# Fitting a nanobody to a C-methyltransferase domain

The surface this nanobody covers is a patchwork of short helices, loops and bits of strand on a C-methyltransferase domain-containing protein. Charged side chains sit beside an exposed proline, a tryptophan and a phenylalanine.

Target sequence: MKPSIYSTFGRNVRRAKAELSEFITDQIKNGKTVYVYGASTRGNTILQYCRLDHRLIKKATDANPEKWGLRTPGTEIPIVSKEEARRDNPDFFLVLPHHFLKEITREEEKYLESGGKFIVPLPRFQVLETN

Starting nanobody: QVQLQESGGGLVQAGGSLRLSCAASAAKSRVKGMGWYRQAPGKERAAAAAAAAEKRRLAADSVKGRFTISRDNAKNTVYLQMNSLKPEDTAVYYCAAGDDSPGGQTYWGQGTQVTVSS

Here is the predicted structure of the unmutated complex.
């Protein structure tokens, strides 16, 4: 027996969908900006399932230079460098690769210290900021 | 921990050719995308060509048909063959490499000057 990682992932995404979609839509309505952090296969699945597309989220960042200038599949969010995303200084980064949250927090320490925030949808929805 | 070593830049007459090389050290299986970018004075870096570890090759429209990118995956080395060079190709050419892991990093070389005289 094993807890299926497919069923665990699916349950976590379903649990987070309403909270994530509602939070992001409300922030956009209030004039805040949200960029995607990490354009991975699992991340794209979350975007598609939650219907978070280019109308709501204006850029996605990725470290792989081959992806810059492309768009996220199905959601059509332009993919840009981390340097460009930092210069734009969005109110939130939506951190889709949550298993790497510790490394991302360290790398984006200055963004967080300046008032930026992370939205972390998995395993449970949360918003992170520096105290 | 990835260092990029660029070589092959210099001065060349219009119509000429140059071949740039960029070797990535210590970045074995984690380096997925490598490419060449150029920066003219007062502008942001722009893609000159990009190659994946696998099989994709992309070229900017302004250099399409003139620049060819290739990669030696065993050496983590990417090459840029630049033919039919024009004065507007004058720029600092940067090698970039990135891993494909979520939360990965982008690494940049120091740049190599390419100057095309008329």
């Amino acid at each position: 027996m094993k807890p299926s990682i497919y069923s665990t992932f699916g349950r976590n995404v379903r649990r987070a969908k309403a909270e994530l979609s509602e939070f992001i839509t409300d922030q956009i309505k209030n004039g805040k900006t949200v960029y995607v952090y990490g354009a991975s296969t699992r991340g794209n699945t979350i975007l598609q399932y939650c219907r978070l597309d280019h109308r709501l989220i204006k850029k996605a960042t990725d470290a792989n230079p081959e992806k810059w200038g492309l768009r996220t599949p199905g959601t059509e969010i332009p993919i840009v460098s981390k340097e460009e995303a930092r210069r734009d200084n969005p109110d939130f980064f939506l951190v889709l690769p949550h298993h790497f949250l510790k490394e991302i927090t360290r790398e984006e320490e200055k963004y967080l210290e300046s008032g930026g925030k992370f939205i972390v949808p998995l395993p449970r929805f949360q918003v992170l900021e520096t105290n | 921990q990835v260092q990029l070593q660029e070589s092959g830049g210099g001065l060349v007459q219009a119509g000429g050719s140059l071949r740039l090389s960029c070797a990535a050290s210590a970045a074995k299986s984690r380096v997925k995308g490598m490419g060449w970018y150029r920066q003219a004075p007062g502008k942001e870096r722009a893609a000159a060509a990009a190659a994946a570890a696998e099989k994709r090759r992309l070229a900017a429209d302004s250099v399409k048909g003139r620049f060819t990118i290739s990669r030696d995956n065993a050496k983590n080395t990417v090459y840029l063959q630049m033919n039919s060079l024009k004065p507007e190709d004058t720029a600092v050419y940067y090698c970039a490499a990135g891993d494909d892991s979520p939360g990965g990093q982008t690494y940049w070389g120091q740049g190599t000057q390419v100057t095309v005289s008329s």

Residues are numbered sequentially along each chain, not by an antibody scheme. Every structure and binding outcome here is a computational estimate, and none has been measured.

At the start, the nanobody's framework meets the target's P65, W68, E83 and R87, while its CDR3 loop runs from the target's A63 to F100. Each candidate makes substitutions in the current lead, the best design so far, and is compared with it.

## The stretch around the target's P65

We begin with G to F at position 33, where the glycine grazes the target's N64 and P65, and L to M at 58, which has no lasting contact. If we introduce both, what we see is much looser predicted binding. No reliable pose emerges, perhaps because the ring needs room that glycine leaves unclaimed.

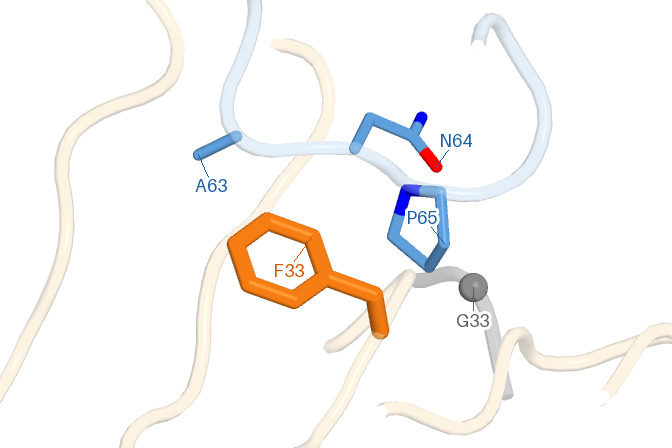
G to F at 33 near target A63, N64 and P65, with the old side chain gray, the new one orange and target residues blue. Only one of the repeated predictions is pictured each time, with dashes for its possible hydrogen bonds; the discussion ignores those that don't recur across predictions.

Next come A to W at 96 and Q to S at 105. The alanine rests against the target's P65, and the glutamine skims its A63, K82 and E107. Here is the call: predicted binding is far down. The placement becomes uncertain, plausibly because tryptophan overfills a spot that a methyl group already occupies.

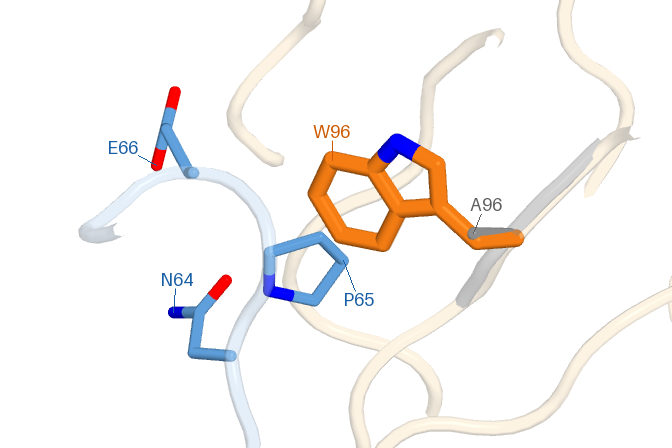
A to W at 96, overlaid on the earlier pose, with target N64, P65 and E66.

This candidate combines A to L at 52, G to T at 103 and T to Q at 106. A52 leans on the target's E66, G103 sits loosely near its K82, and T106 hydrogen-bonds to its A63 backbone while touching W68. Where these are made, predicted affinity slips. There is no trustworthy pose, though a longer glutamine might struggle to reproduce threonine's short-range bond.

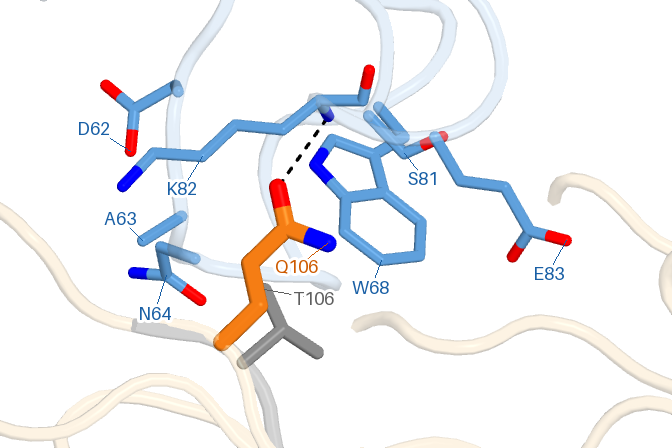
T to Q at 106 among target D62, A63, N64, W68, S81, K82 and E83.

Now take G to A at 33 and D to S at 99, both lightly touching the target's N64. With this pair, we expect looser binding. The complex is poorly defined, so either substitution could be responsible, and the starting design stays in front.

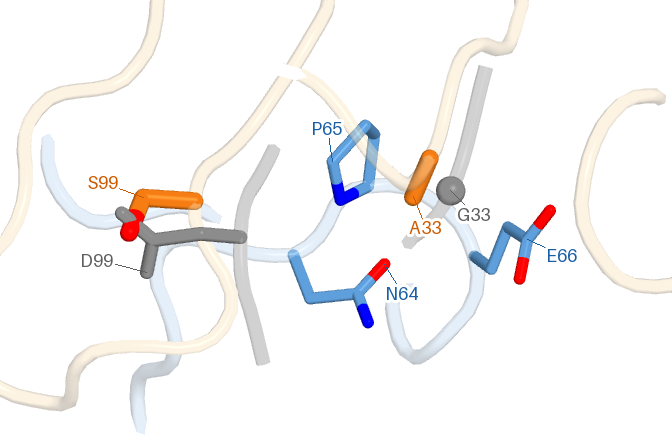
G to A at 33 and D to S at 99, with target N64, P65 and E66.

## The CDR3 tip and the flanking loops

R to K at 56 accompanies G to T at 103. The arginine brushes the target's E66, and the glycine its K82, P97, I104 and E107. The call is that predicted binding is flat, leaving the lead unchanged. In a shifted pose, T103 meets the target's F100, while K56 finds no stable partner. The binder's Q105 gains a hydrogen bond to target E107 and its W108 loses one to target E83, which may even out.

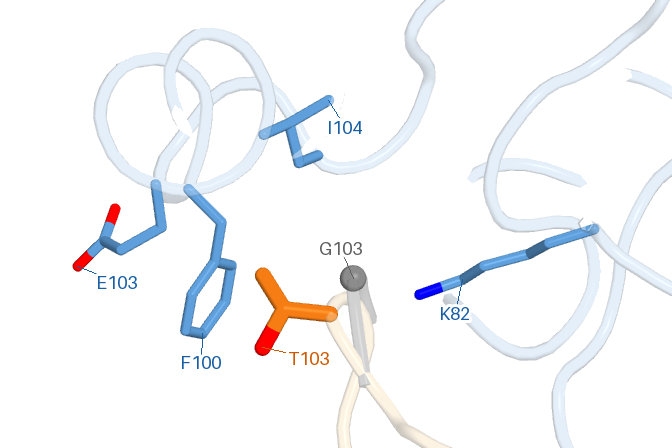
G to T at 103 with target K82, F100, E103 and I104.

Next are K to I at 32, marginally touching the target's N64, and Q to T at 105, skimming its A63, K82 and E107. Where both are made, modelled affinity climbs, and this becomes the current lead. I32 settles against the target's N64, while T105 remains peripheral. The binder's M34 gains a backbone hydrogen bond to target E66, and its P102 reaches target E103. Shorter, branched side chains may seat the loops better, though neither is tested alone.

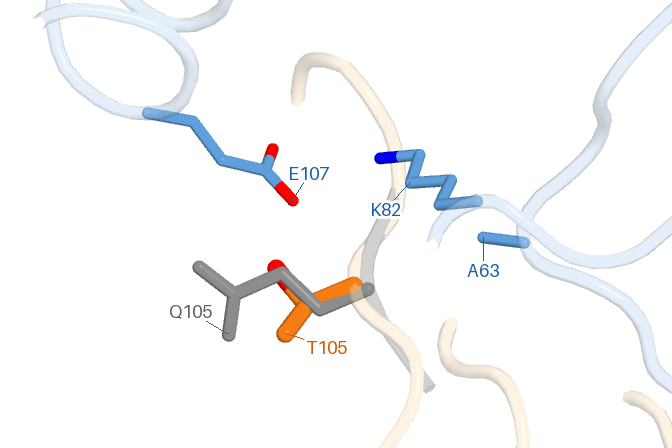
Q to T at 105 with target A63, K82 and E107.

We try V to I at 31, which has no regular contact, and G to I at 103, whose backbone now hydrogen-bonds to the target's K82. If we introduce these, predicted binding holds steady, and neither is kept. I31 stays uninvolved. I103 retains the bond and adds contact with the target's F100 and I104, possibly offset by the binder's P102 leaving target E103.

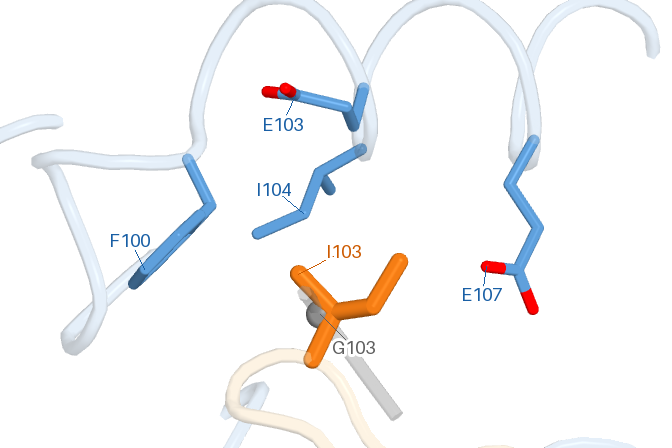
G to I at 103 with target F100, E103, I104 and E107.

## The face over the target's N64 and P65

Three substitutions arrive together: G to A at 35, L to P at 58 and G to A at 98. Both glycines graze the target's P65, G98 also nears its A63 and N64, and L58 now lies against its G69 and L70. Here is the call: computed binding is up, and all three enter the current lead. A35 presses on the target's P65 and A98 on its N64. P58 disengages, and the binder's I32 and W108 lose packing against target N64 and E83, respectively. The two methyl groups probably fill small gaps, though the credit belongs to the trio.

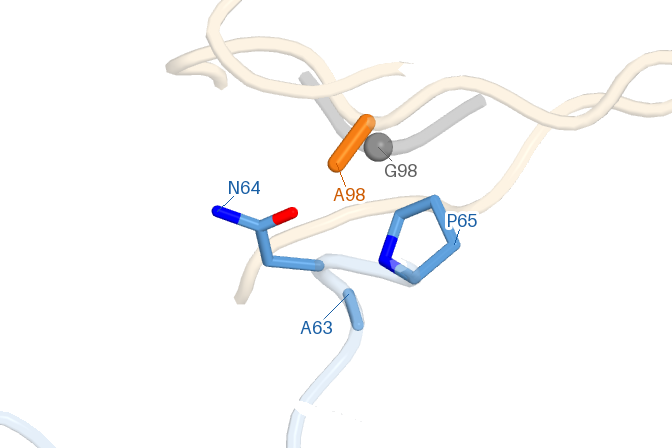
G to A at 98 with target A63, N64 and P65.

G to A at 33 returns, alongside R to S at 56. The glycine skirts the target's N64, P65 and E66, and the arginine has no consistent partner. With these made, predicted affinity drops sharply, and no dependable pose remains. Alanine at 33 has now fared poorly with two different companions, suggesting that even a methyl is unwelcome.

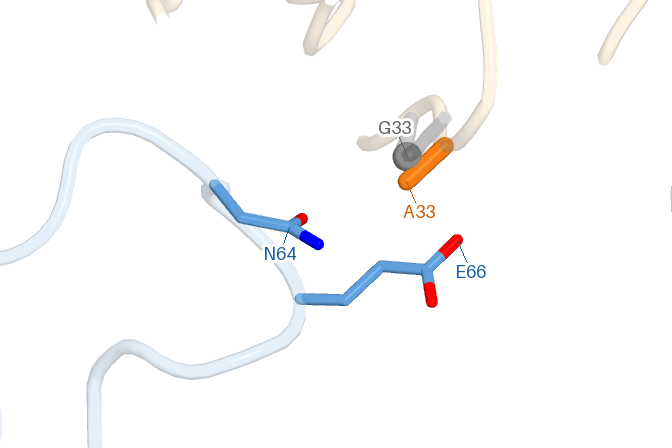
G to A at 33, overlaid on the earlier pose, with target N64 and E66.

Next, G to Q at that same position joins T to I at 106, where threonine bonds to the target's A63 backbone and touches its W68. If we introduce them, we expect far looser binding. The pose is unresolved. Isoleucine lacks threonine's hydroxyl, so a lost hydrogen bond may compound trouble at 33.

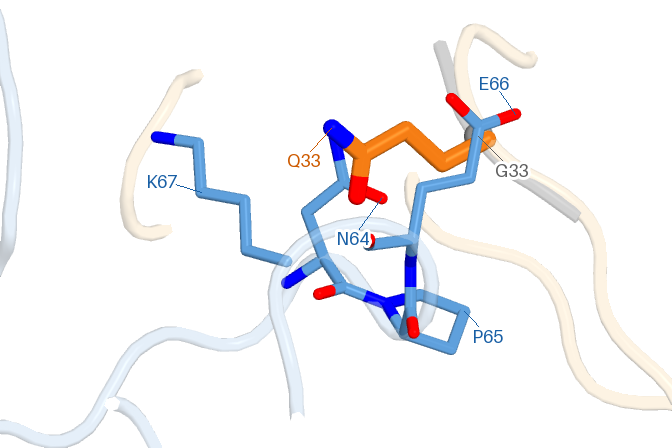
G to Q at 33, overlaid on the earlier pose, with target N64, P65, E66 and K67.

## From the target's K82 back to its P65

This candidate makes A to I at 98, which contacts the target's N64, and G to S at both 103 and 104, whose backbones bond to its K82. The call: predicted binding is steeply down. No clear placement survives. Isoleucine could crowd the target's N64, or the serines could reshape the turn.

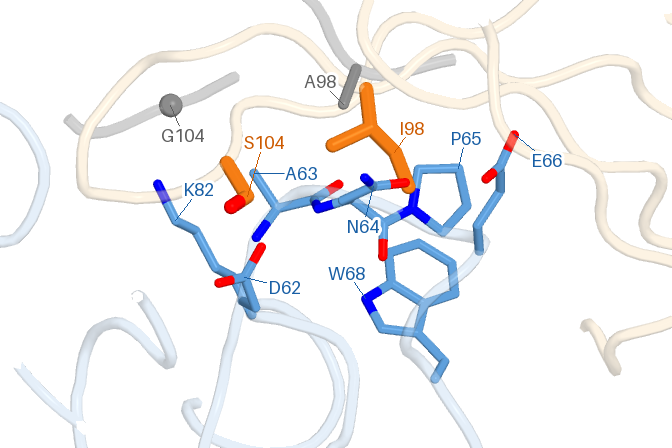
G to S at 104 and A to I at 98, overlaid on the earlier pose, with target D62, A63, N64, P65, E66, W68 and K82.

A to G at 35 trims the side chain on the target's P65, while G to A at 103 alters a residue bonded to its K82. Where these are made, modelled affinity slips. A103 keeps the bond, but G35 only grazes the proline. The binder's K55 picks up target L70 and its P102 loses target E103. The missing methyl at 35 is a likely cost.

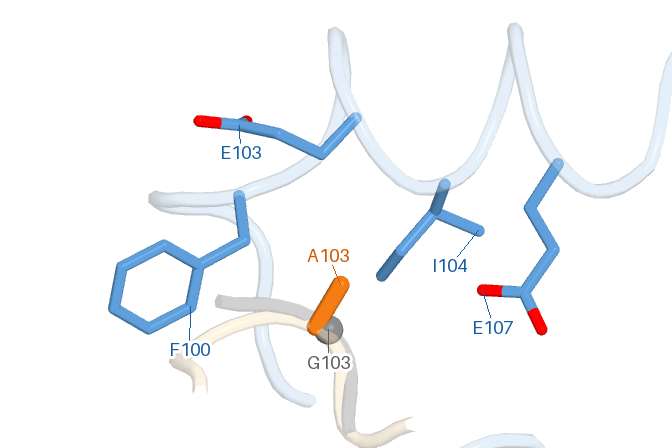
G to A at 103 with target F100, E103, I104 and E107.

Now come I to K at 32, lightly touching the target's N64 and E66, and A to L at 35, seated on its P65. If we introduce both, predicted binding is much looser. K32 stays marginal, and L35 lies against the target's E66 instead. The binder's M34 loses its bond to that glutamate, and its P102 leaves target E103. Leucine seems too large here, although the restored lysine may contribute.

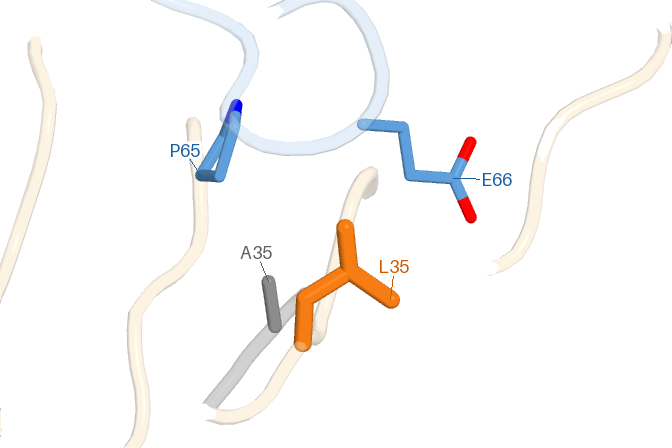
A to L at 35 with target P65 and E66.

K to L at 55, which lacks a persistent contact, is paired with G to I at 103, bonded to the target's K82. Here is the call: predicted binding is up, giving a new current lead. L55 remains unengaged, while I103 keeps the bond and nestles against the target's F100, E103 and I104. The binder's R45, A46 and A49 gain target E83, R87 and W68, respectively, as its Y37 leaves W68 and its P102 leaves E103. Isoleucine suits this oily patch, but its earlier neutral showing suggests that any benefit depends on L55 or the intervening substitutions.

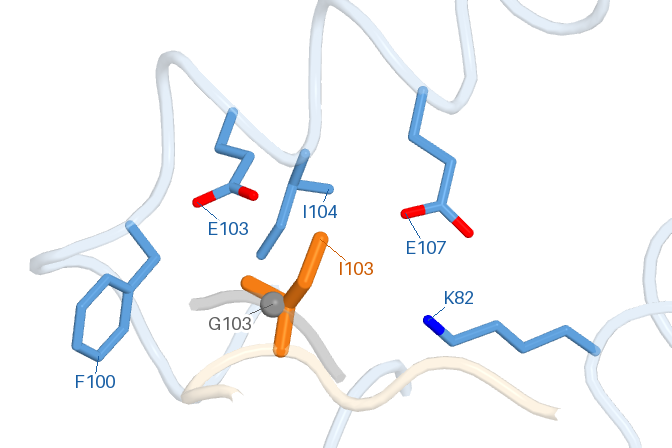
G to I at 103 with target K82, F100, E103, I104 and E107.

We pair I to T at 32, brushing the target's N64 and E66, with G to Y at 104, bonded to its K82. With these made, expected affinity slips. T32 changes little, and Y104 keeps the bond while reaching the target's P97. However, the binder's I103 loses its hold on target K82, F100 and I104, so the ring may displace its neighbor.

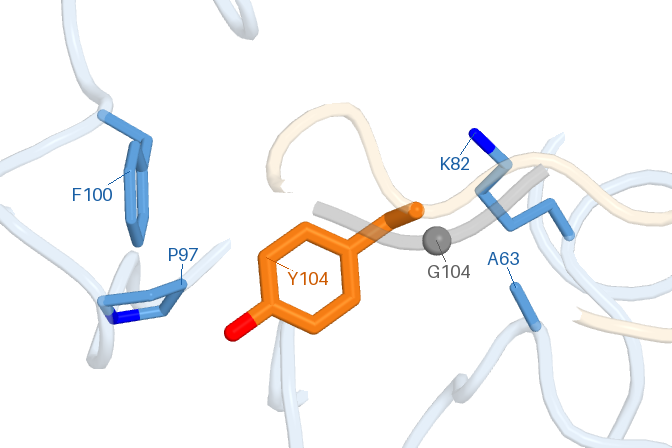
G to Y at 104 with target A63, K82, P97 and F100.

G to P at 33 comes with A to S at 97, both just touching the target's P65. If we introduce them, we see far looser predicted binding. P33 presses on the target's N64 and E66, S97 stays marginal, and the binder's A98 gains target A63. These contacts do not explain the decline, though proline may strain the backbone.

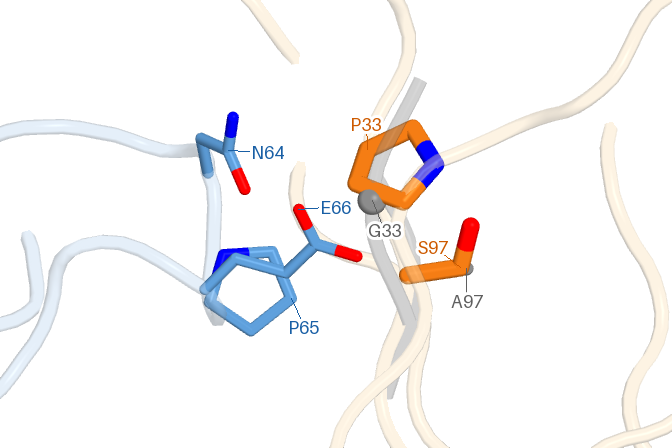
G to P at 33 and A to S at 97, with target N64, P65 and E66.

## What this surface asks of a binder

The best design overall carries I32, A35, L55, P58, A98, I103 and T105. Its modelled interface is confident, and its predicted binding is far better than at the start.

Final nanobody: QVQLQESGGGLVQAGGSLRLSCAASAAKSRVIGMAWYRQAPGKERAAAAAAAAELRRPAADSVKGRFTISRDNAKNTVYLQMNSLKPEDTAVYYCAAADDSPIGTTYWGQGTQVTVSS

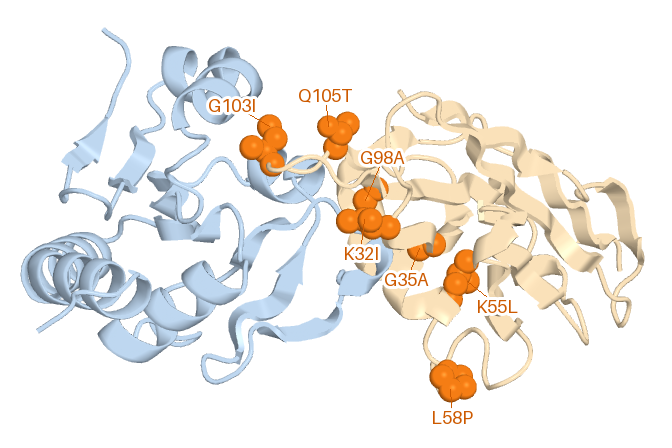
The final complex, with the target pale blue, the binder pale orange and side chains that differ from the start as orange spheres.

The predictions favor small side chains over the target's N64 and P65: alanine at binder positions 35, 96 and 98, and glycine at 33. Every candidate replacing that glycine fares worse, though always with a second substitution present.

At the CDR3 tip, they favor P102 and a branched hydrophobic residue at 103 against the target's F100, with the backbones of 103 and glycine 104 bonding to its K82. Threonine at 106 bridges the target's A63 backbone and W68, and tryptophan at 108 meets its W68 and E83. Around the edges, the binder's E44 and R71 form salt bridges with target R87 and E66, respectively, while its R56 bonds to the target backbone at P65 and W68.

The models argue against bulk at 35, 96, 98 and 104, against losing the threonine at 106, and against adding a contact that dislodges a neighbor's.